The target was a pentapeptide repeat-containing protein from a marine metagenome, possibly a single domain of it.

Target sequence: MGLFEISDLDKLEETGVCVKCDLSGANLSEANLTNAYLSSANLSNADLTNADLTGATLKLANLTGTNMRGVILTNAYLSSANLYRADLTSANLTSANLYKANLKVVNLTNANLSGANMTGSNLIRANLRGANLTSANLTNARLDNTNLTGTIFCGTKMPDESFNDSGC

Starting design, a 66-residue minibinder: QKKKPKKSREEVLELARKLFKYLDDNDGDLSDDEKDELIDEFVVEMSEHGANAEMLHSVIKEVKAE

A model of the two together, with the target as the first chain:
């Protein structure tokens, strides 16, 4: 942490580009990270509460244990991201790409996942209580022991590729 | 200490055009993951030349629309 080095947090704040960066434990609450490039970044245990990550690229990012309550991830690219034990309560994930994301034990209570691509994602033991899955694609997703109490299914493509319209 | 000379938006755009032409020309030889890595490398390199995410997003969007 010398005066002649730019920290990864400073790179992110200055450019919005922090590919493969170490941002573990960073305080990014309420940050404007629209369209940020965070591919393969380590954001484990970071605070992203109410941050705006609209359109951000987070492919292969480590988001384990990250606090993302109220985060905006509209149109974000999260393919193969690791969200194990992340808190996404009330997050906006509208039209997000979660292809093959690890969502084990994630809290998605009251999250908006409308239009999200969750193909091949792992939702084992996730909490989707009250989440909105309108038009979401869950093809090949794993839902073992997932809490679906009050989850909205409308035009939702289920793991077996059938459509669930029960909450229309 | 690692600051590189700034590139204008026009210079970044021309380099993006070269990258995306290369990706198109080699579509059958490059996996989606390999293409993504090349784009990430480009984004990092341009950020070392003064580009930020807003400019890079705008440039890449413009190239993809061509």
């Amino acid at each position: 942490m010398g005066l002649f080095e730019i920290s990864d947090l400073d790179k992110l704040e200055e450019t919005g580009v922090c590919v493969k960066c170490d941002l573990s434990g960073a305080n990014l609450s309420e940050a404007n990270l629209t369209n940020a490039y965070l591919s393969s970044a380590n954001l484990s245990n970071a605070d992203l509460t109410n941050a705006d990550l609209t359109g951000a690229t987070l492919k292969l990012a480590n988001l384990t244990g990250t606090n993302m309550r109220g985060v905006i991830l509209t149109n974000a690219y999260l393919s193969s991201a690791n969200l194990y034990r992340a808190d996404l309560t009330s997050a906006n994930l509208t039209s997000a790409n979660l292809y093959k994301a690890n969502l084990k034990v994630v809290n998605l209570t009251n999250a908006n996942l409308s239009g999200a691509n969750m193909t091949g994602s792992n939702l084992i033991r996730a909490n989707l209580r009250g989440a909105n899955l309108t038009s979401a694609n869950l093809t090949n997703a794993r839902l073992d022991n997932t809490n679906l109490t009050g989850t909205i299914f409308c035009g939702t493509k289920m793991p077996d590729e059938s459509f669930n319209d029960s909450g229309c | 200490q690692k600051k590189k000379p700034k590139k204008s938006r026009e210079e970044v755009l021309e380099l993006a055009r070269k990258l995306f032409k290369y990706l198109d020309d080699n579509d059958g030889d490059l996996s989606d993951d390999e293409k993504d890595e090349l784009i990430d490398e480009f984004v990092v390199e341009m950020s070392e030349h003064g580009a930020n995410a807003e400019m890079l997003h705008s440039v890449i969007k413009e190239v993809k629309a061509e």

The site lay mostly in loops. On the target, Thr15, Gly16, Val17, Val19 and Tyr37 offered surface for packing, alongside polar Asn35 and Ser39 and positively charged Lys20 and Lys59. The binder met it with helices 2 and 3 and the loop between them. All structures and effects on binding here were computed from modelled interfaces, not measured. Each variant was compared with the baseline, the best design up to that point.

## Variant 1: L38K+V43A

In the prediction, L38K+V43A appeared to favor binding, and it became the baseline. In helix 2, binder Val43 had touched target Val17 and Tyr37; alanine kept only Tyr37, while binder Ser47 gained target Thr15. Position 38 made no lasting contact either way. A smaller residue at 43 may have let the helix settle closer, though neither substitution was tested alone.

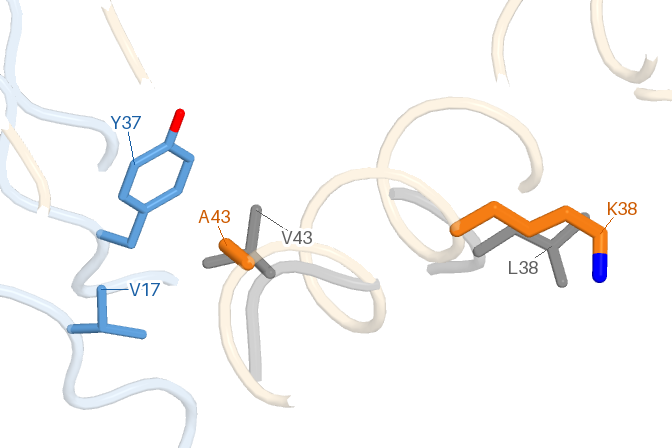
V43A and L38K with target Val17 and Tyr37, showing old side chains in gray, new ones in orange and target residues in blue. Each close-up shows one of several predicted models, with close polar atoms joined by dashes; the text goes by what most predictions agree on, which may be fewer bonds.

## Variant 2: Q1A+L56F

Relative to the baseline, Q1A+L56F was predicted to bind far worse and was dropped. The binder's N-terminal Gln1 had rested against target Ile6, which alanine only grazed. In helix 3, Phe56 still met target Tyr37, as leucine had. The ring may have fitted less well, but the contacts hardly explained so large a loss.

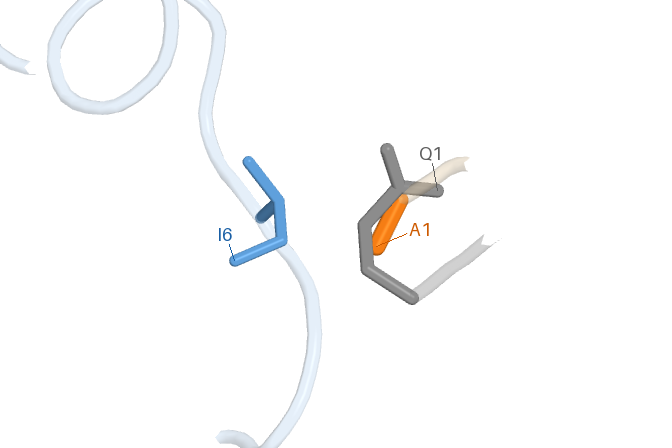
Q1A beside target Ile6.

## Variant 3: D36N+L56R

One would expect D36N+L56R to bind far more weakly than the baseline, which was retained. The variant could not be placed reliably on the target. Asparagine removed the charge behind binder Asp36's salt bridge from helix 2 to target Lys59, and arginine put a charge where leucine had covered target Tyr37. Either could have been responsible.

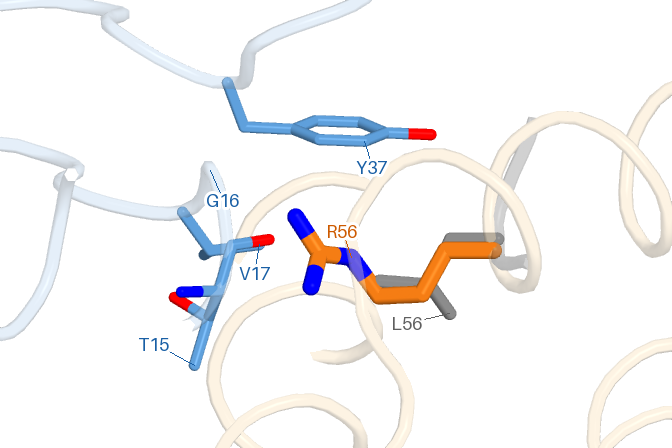
L56R laid onto the earlier design's pose, with target Thr15, Gly16, Val17 and Tyr37.

## Variant 4: D40E+A53R

Following D40E+A53R, the binder was predicted to hold the target far less tightly, and the pair was discarded. No dependable complex emerged. In helix 2, binder Asp40 had touched target Val19 and hydrogen-bonded to Ser39. In helix 3, Ala53 had nestled against target Gly16 and Tyr37, sharing a backbone hydrogen bond with Thr15. So close an approach probably left little room for arginine.

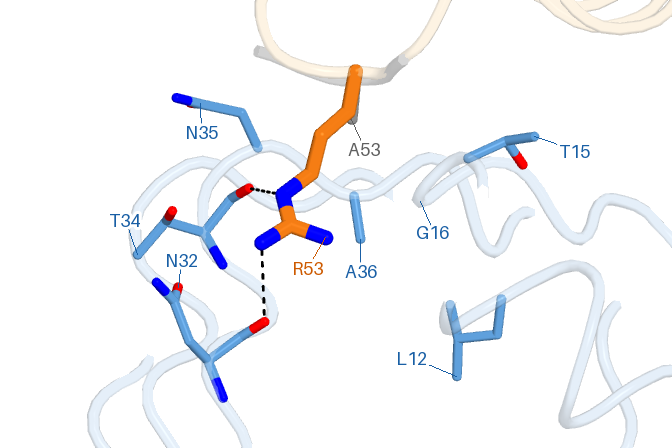
A53R among target Thr15, Gly16, Thr34, Asn35 and Ala36.

## Variant 5: D36E+S47E

The affinity of D36E+S47E was estimated to be far below the baseline's, so it was set aside. Its position on the target was uncertain. Glu36 kept the charge that had paired with target Lys59 but lengthened its reach. Glu47 replaced a small helix 2 serine lying against target Thr15 and Val17, where a bulky carboxylate may have been hard to accommodate.

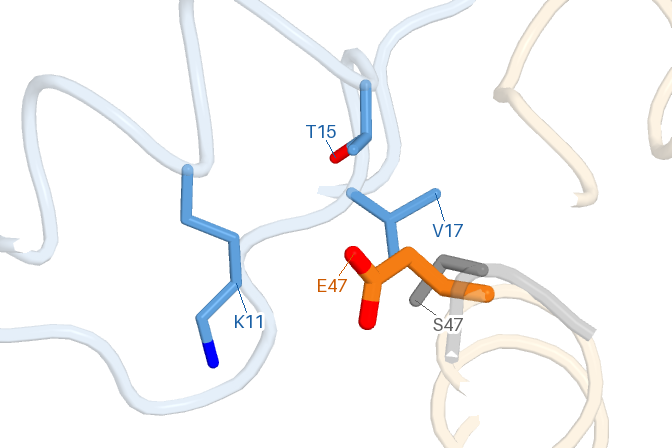
S47E near target Lys11, Thr15 and Val17.

## Variant 6: D40S+A53Y

As modelled, D40S+A53Y appeared to strongly disfavor binding and was not kept. No trustworthy binding arrangement was found. Serine may have been too short to reach target Val19 and Ser39, while tyrosine could have blocked the backbone approach to target Thr15.

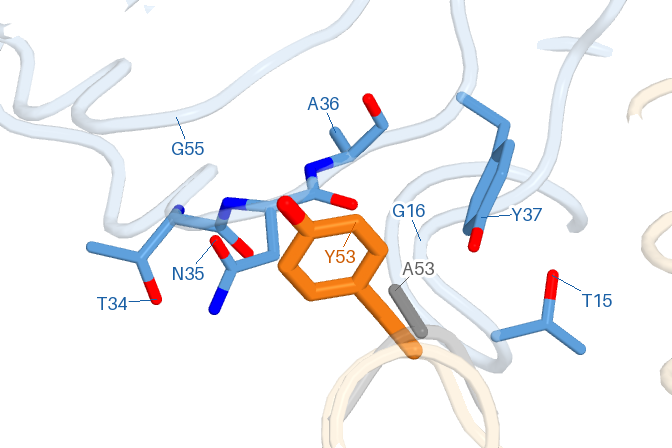
A53Y laid onto the earlier design's pose, near target Thr15, Gly16, Asn35 and Tyr37.

## Variant 7: D40F+V44A

Against the baseline, D40F+V44A was computed to bind far worse and was dropped. The complex was too uncertain to read. Both helix 2 residues had touched target Val19. Phenylalanine could not supply Asp40's hydrogen bond to target Ser39, and alanine offered less nonpolar surface than valine, so both may have contributed.

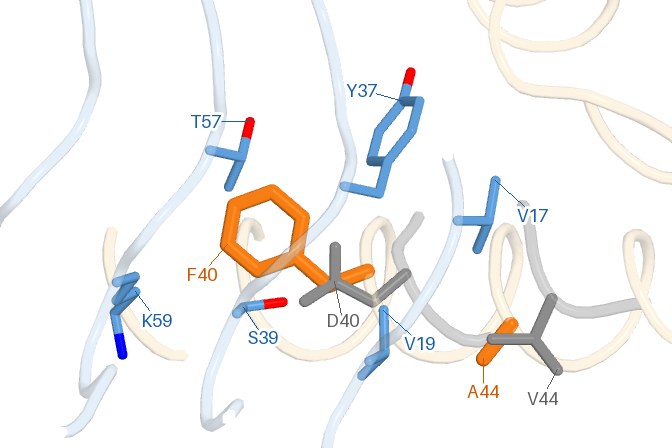
D40F and V44A with target Val17, Val19, Tyr37 and Ser39.

## Variant 8: E54N+V59I

One would expect E54N+V59I to bind more tightly, and it was carried into the new baseline. In helix 3, Glu54 had made no lasting contact, whereas Asn54 hydrogen-bonded to target Thr34 and Asn35. Position 59 stayed off the interface, and binder Gln1 lost target Ile6. An amide that both donates and accepts hydrogen bonds plausibly suited this polar patch, although V59I may also have helped.

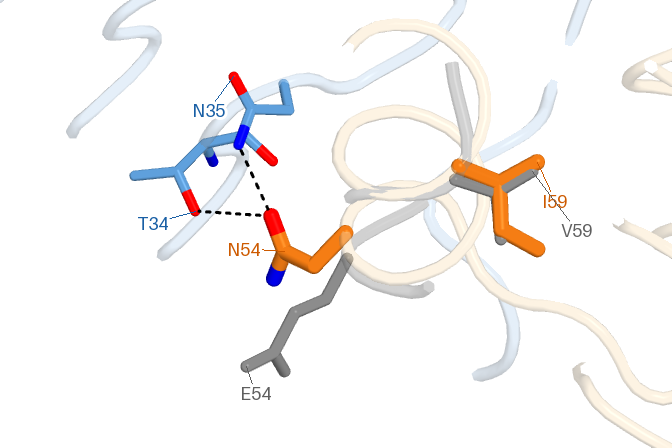
E54N and V59I with target Thr34 and Asn35.

## Variant 9: V12I+S47A

After V12I+S47A, the binder was predicted to bind about as tightly as the baseline, which stood. Position 12, in helix 1, did not engage the target. Ala47 kept serine's contacts with target Thr15 and Val17, suggesting that the hydroxyl added little.

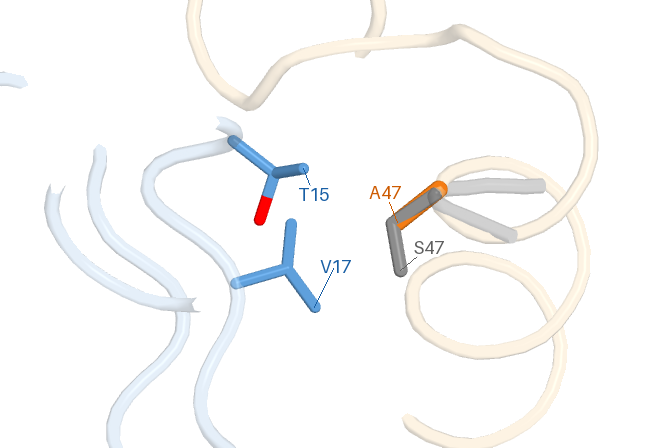
S47A beside target Thr15 and Val17.

## Variant 10: D24K+E62Q

The estimated affinity of D24K+E62Q was close to the baseline's, and it was not adopted. Neither position 24 in helix 1 nor position 62 in helix 3 engaged the target before or after, which may explain why the shift in charge mattered so little.

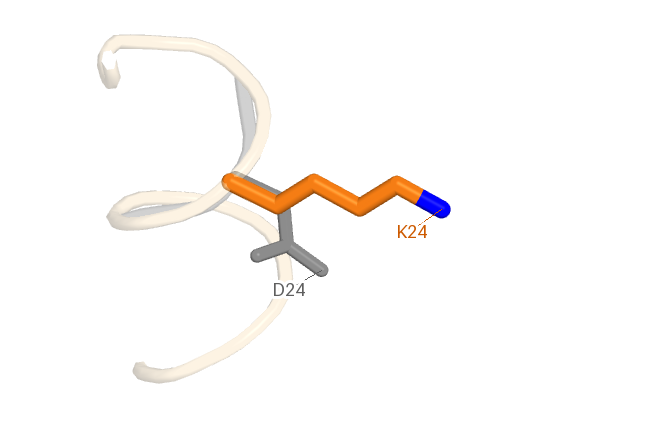
D24K, with no target residue close enough to draw.

## Variant 11: D24K+S47A

D24K+S47A appeared binding-neutral in the prediction, leaving the baseline unchanged. Binder Lys24 stayed clear of the target, and Ala47 again met target Thr15 and Val17. Either small residue seemed adequate there.

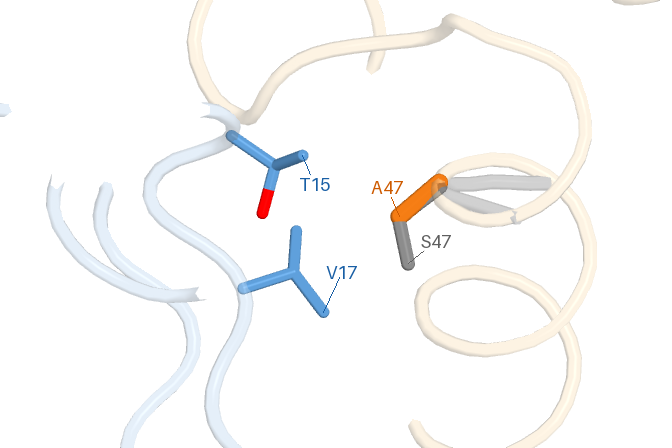
S47A with target Thr15 and Val17.

## Variant 12: A51K+L56W

Relative to the baseline, A51K+L56W was predicted to bind far worse and was discarded. It had no reliable placement. The binder's loop residue Ala51 had only brushed target Thr15, while Leu56 had lain against target Tyr37. Tryptophan may have been too bulky, though the lysine could also have interfered.

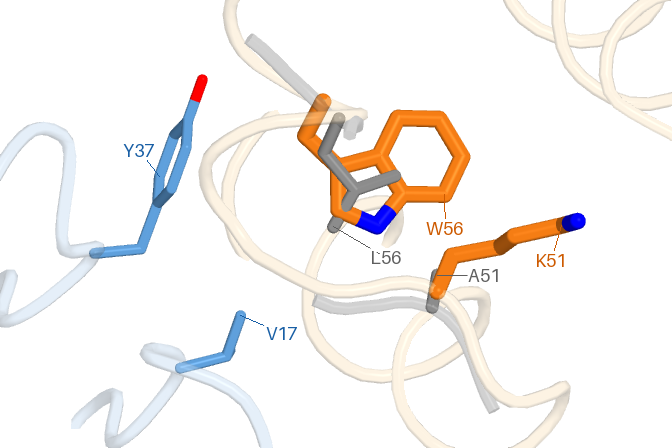
L56W and A51K with target Val17 and Tyr37.

## Variant 13: A43M+N52R

One would expect A43M+N52R to bind more weakly than the baseline, so it was not kept. In the loop, Arg52 traded asparagine's contact with target Thr15 for a hydrogen bond to the Glu14 backbone. Binder Met43 still touched target Tyr37, and binder Asp40 gained a hydrogen bond to it, but Ala53 and Leu56 both lost that ring. Methionine may have crowded it away from helix 3.

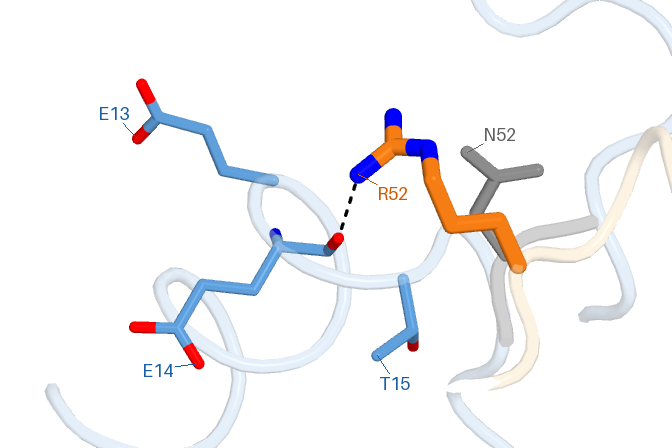
N52R beside target Glu13, Glu14 and Thr15.

## Variant 14: A43V+L56Y

Following A43V+L56Y, the binder was expected to bind far less tightly, and the baseline stood. Restored Val43 touched target Val17 as well as Tyr37, while Tyr56 met Val17 in place of leucine's partner, Tyr37. That lost packing could have mattered, but the variant also undid part of an earlier favorable pair.

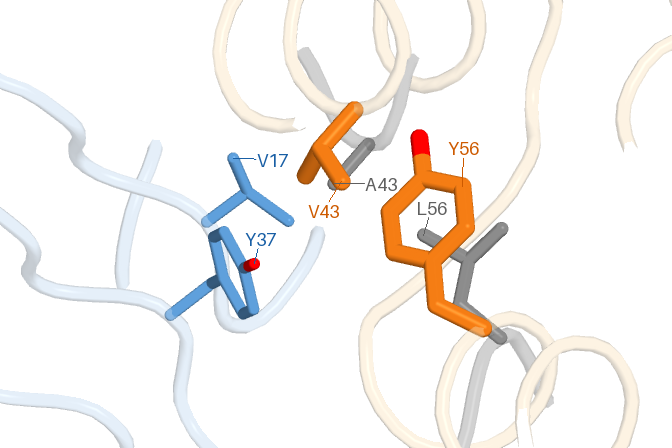
A43V and L56Y with target Val17 and Tyr37.

## Variant 15: N52Y+L56D

The affinity of N52Y+L56D was estimated to be far lower than the baseline's, and it was dropped. The modelling settled on no convincing complex. Aspartate was probably a poor replacement for leucine against target Tyr37, and tyrosine added bulk where binder Asn52 had met target Thr15.

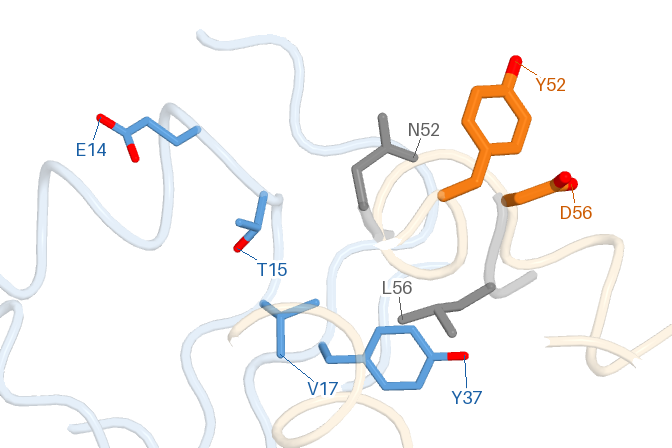
N52Y and L56D laid onto the earlier design's pose, with target Glu14, Thr15, Val17 and Tyr37.

## Variant 16: V44I+H57Q

As computed, V44I+H57Q appeared to disfavor binding and was set aside. Ile44 kept the contact with target Val19. In helix 3, Gln57 retained histidine's contact with target Asn35, hydrogen-bonded to its backbone, and both touched and hydrogen-bonded to target Tyr37. These richer contacts did not explain the decline.

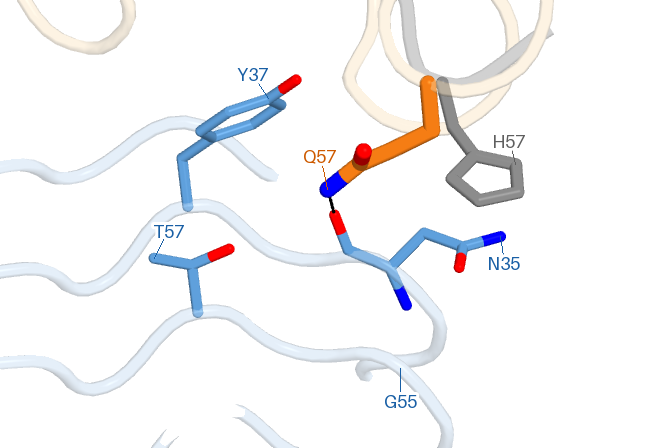
H57Q with target Asn35, Tyr37, Gly55 and Thr57.

## Variant 17: D33Q+A53L

Compared with the baseline, D33Q+A53L was predicted to bind far worse and was discarded. Its placement was unreliable. Binder Asp33, in helix 2, had paired with target Lys59 in the starting design but no longer held a stable contact. That made leucine, at the tight spot beside target Gly16, the likelier cause.

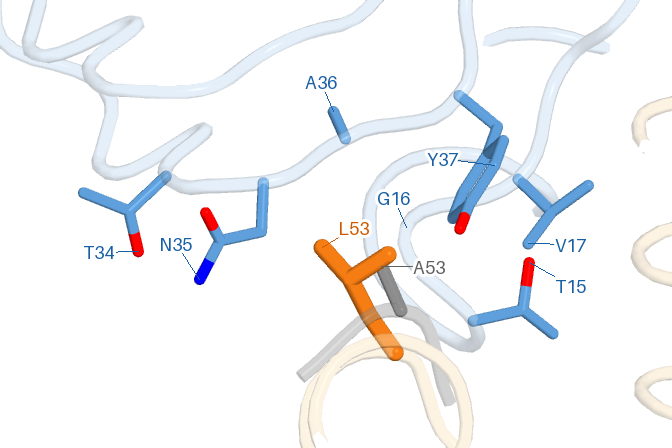
A53L among target Thr15, Gly16, Val17 and Tyr37.

## Variant 18: D33A+N54G

One would expect D33A+N54G to bind more weakly than the baseline, which was retained. Position 33 was disengaged either way, while Gly54 lost the hydrogen bonds to target Thr34 and Asn35. This supported a role for the asparagine, although glycine may also have loosened the helix.

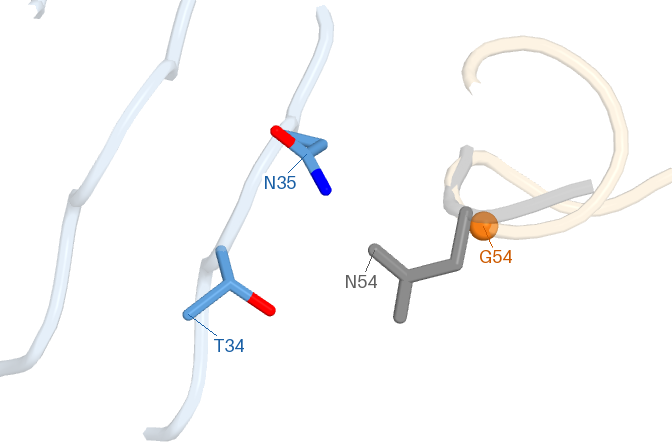
N54G beside target Thr34 and Asn35.

## The resulting design

The best design was variant 8, carrying L38K+V43A+E54N+V59I. It was predicted to bind far better than the starting design, with a confidently modelled interface.

Final sequence: QKKKPKKSREEVLELARKLFKYLDDNDGDLSDDEKDEKIDEFAVEMSEHGANANMLHSIIKEVKAE

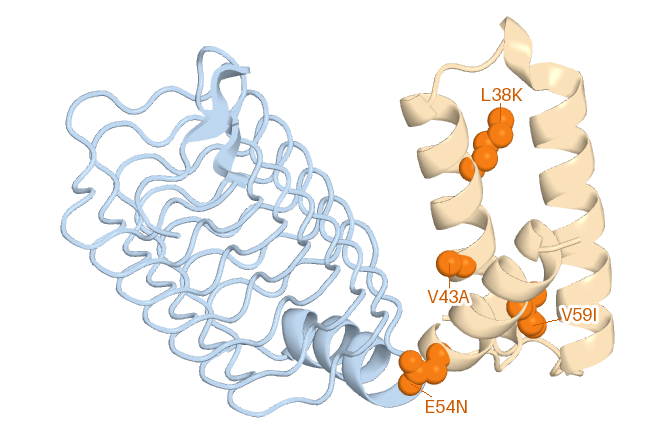
The final complex, with the target in pale blue, the binder in pale orange and side chains that differ from the start as orange spheres.

The predictions favored a close fit around target Thr15, Gly16, Val17 and Tyr37, built from binder Ala43, Asn52, Ala53, Leu56 and serine or alanine at 47. Around that core, they favored binder Val44 against target Val19, Asp40 reaching Val19 and Ser39, Asp36 paired with Lys59, Asn54 bonded to Thr34 and Asn35, and His57 against Asn35.

Every variant that enlarged binder Ala53, made Leu56 aromatic or charged, or replaced Asp36 or Asp40 was predicted to bind far worse, although the paired substitutions left individual blame uncertain. Extra hydrogen bonds alone did not ensure a gain. Overall, the predictions favored small or aliphatic side chains at the center, short polar and acidic ones around it, and no added bulk or charge where the backbones met.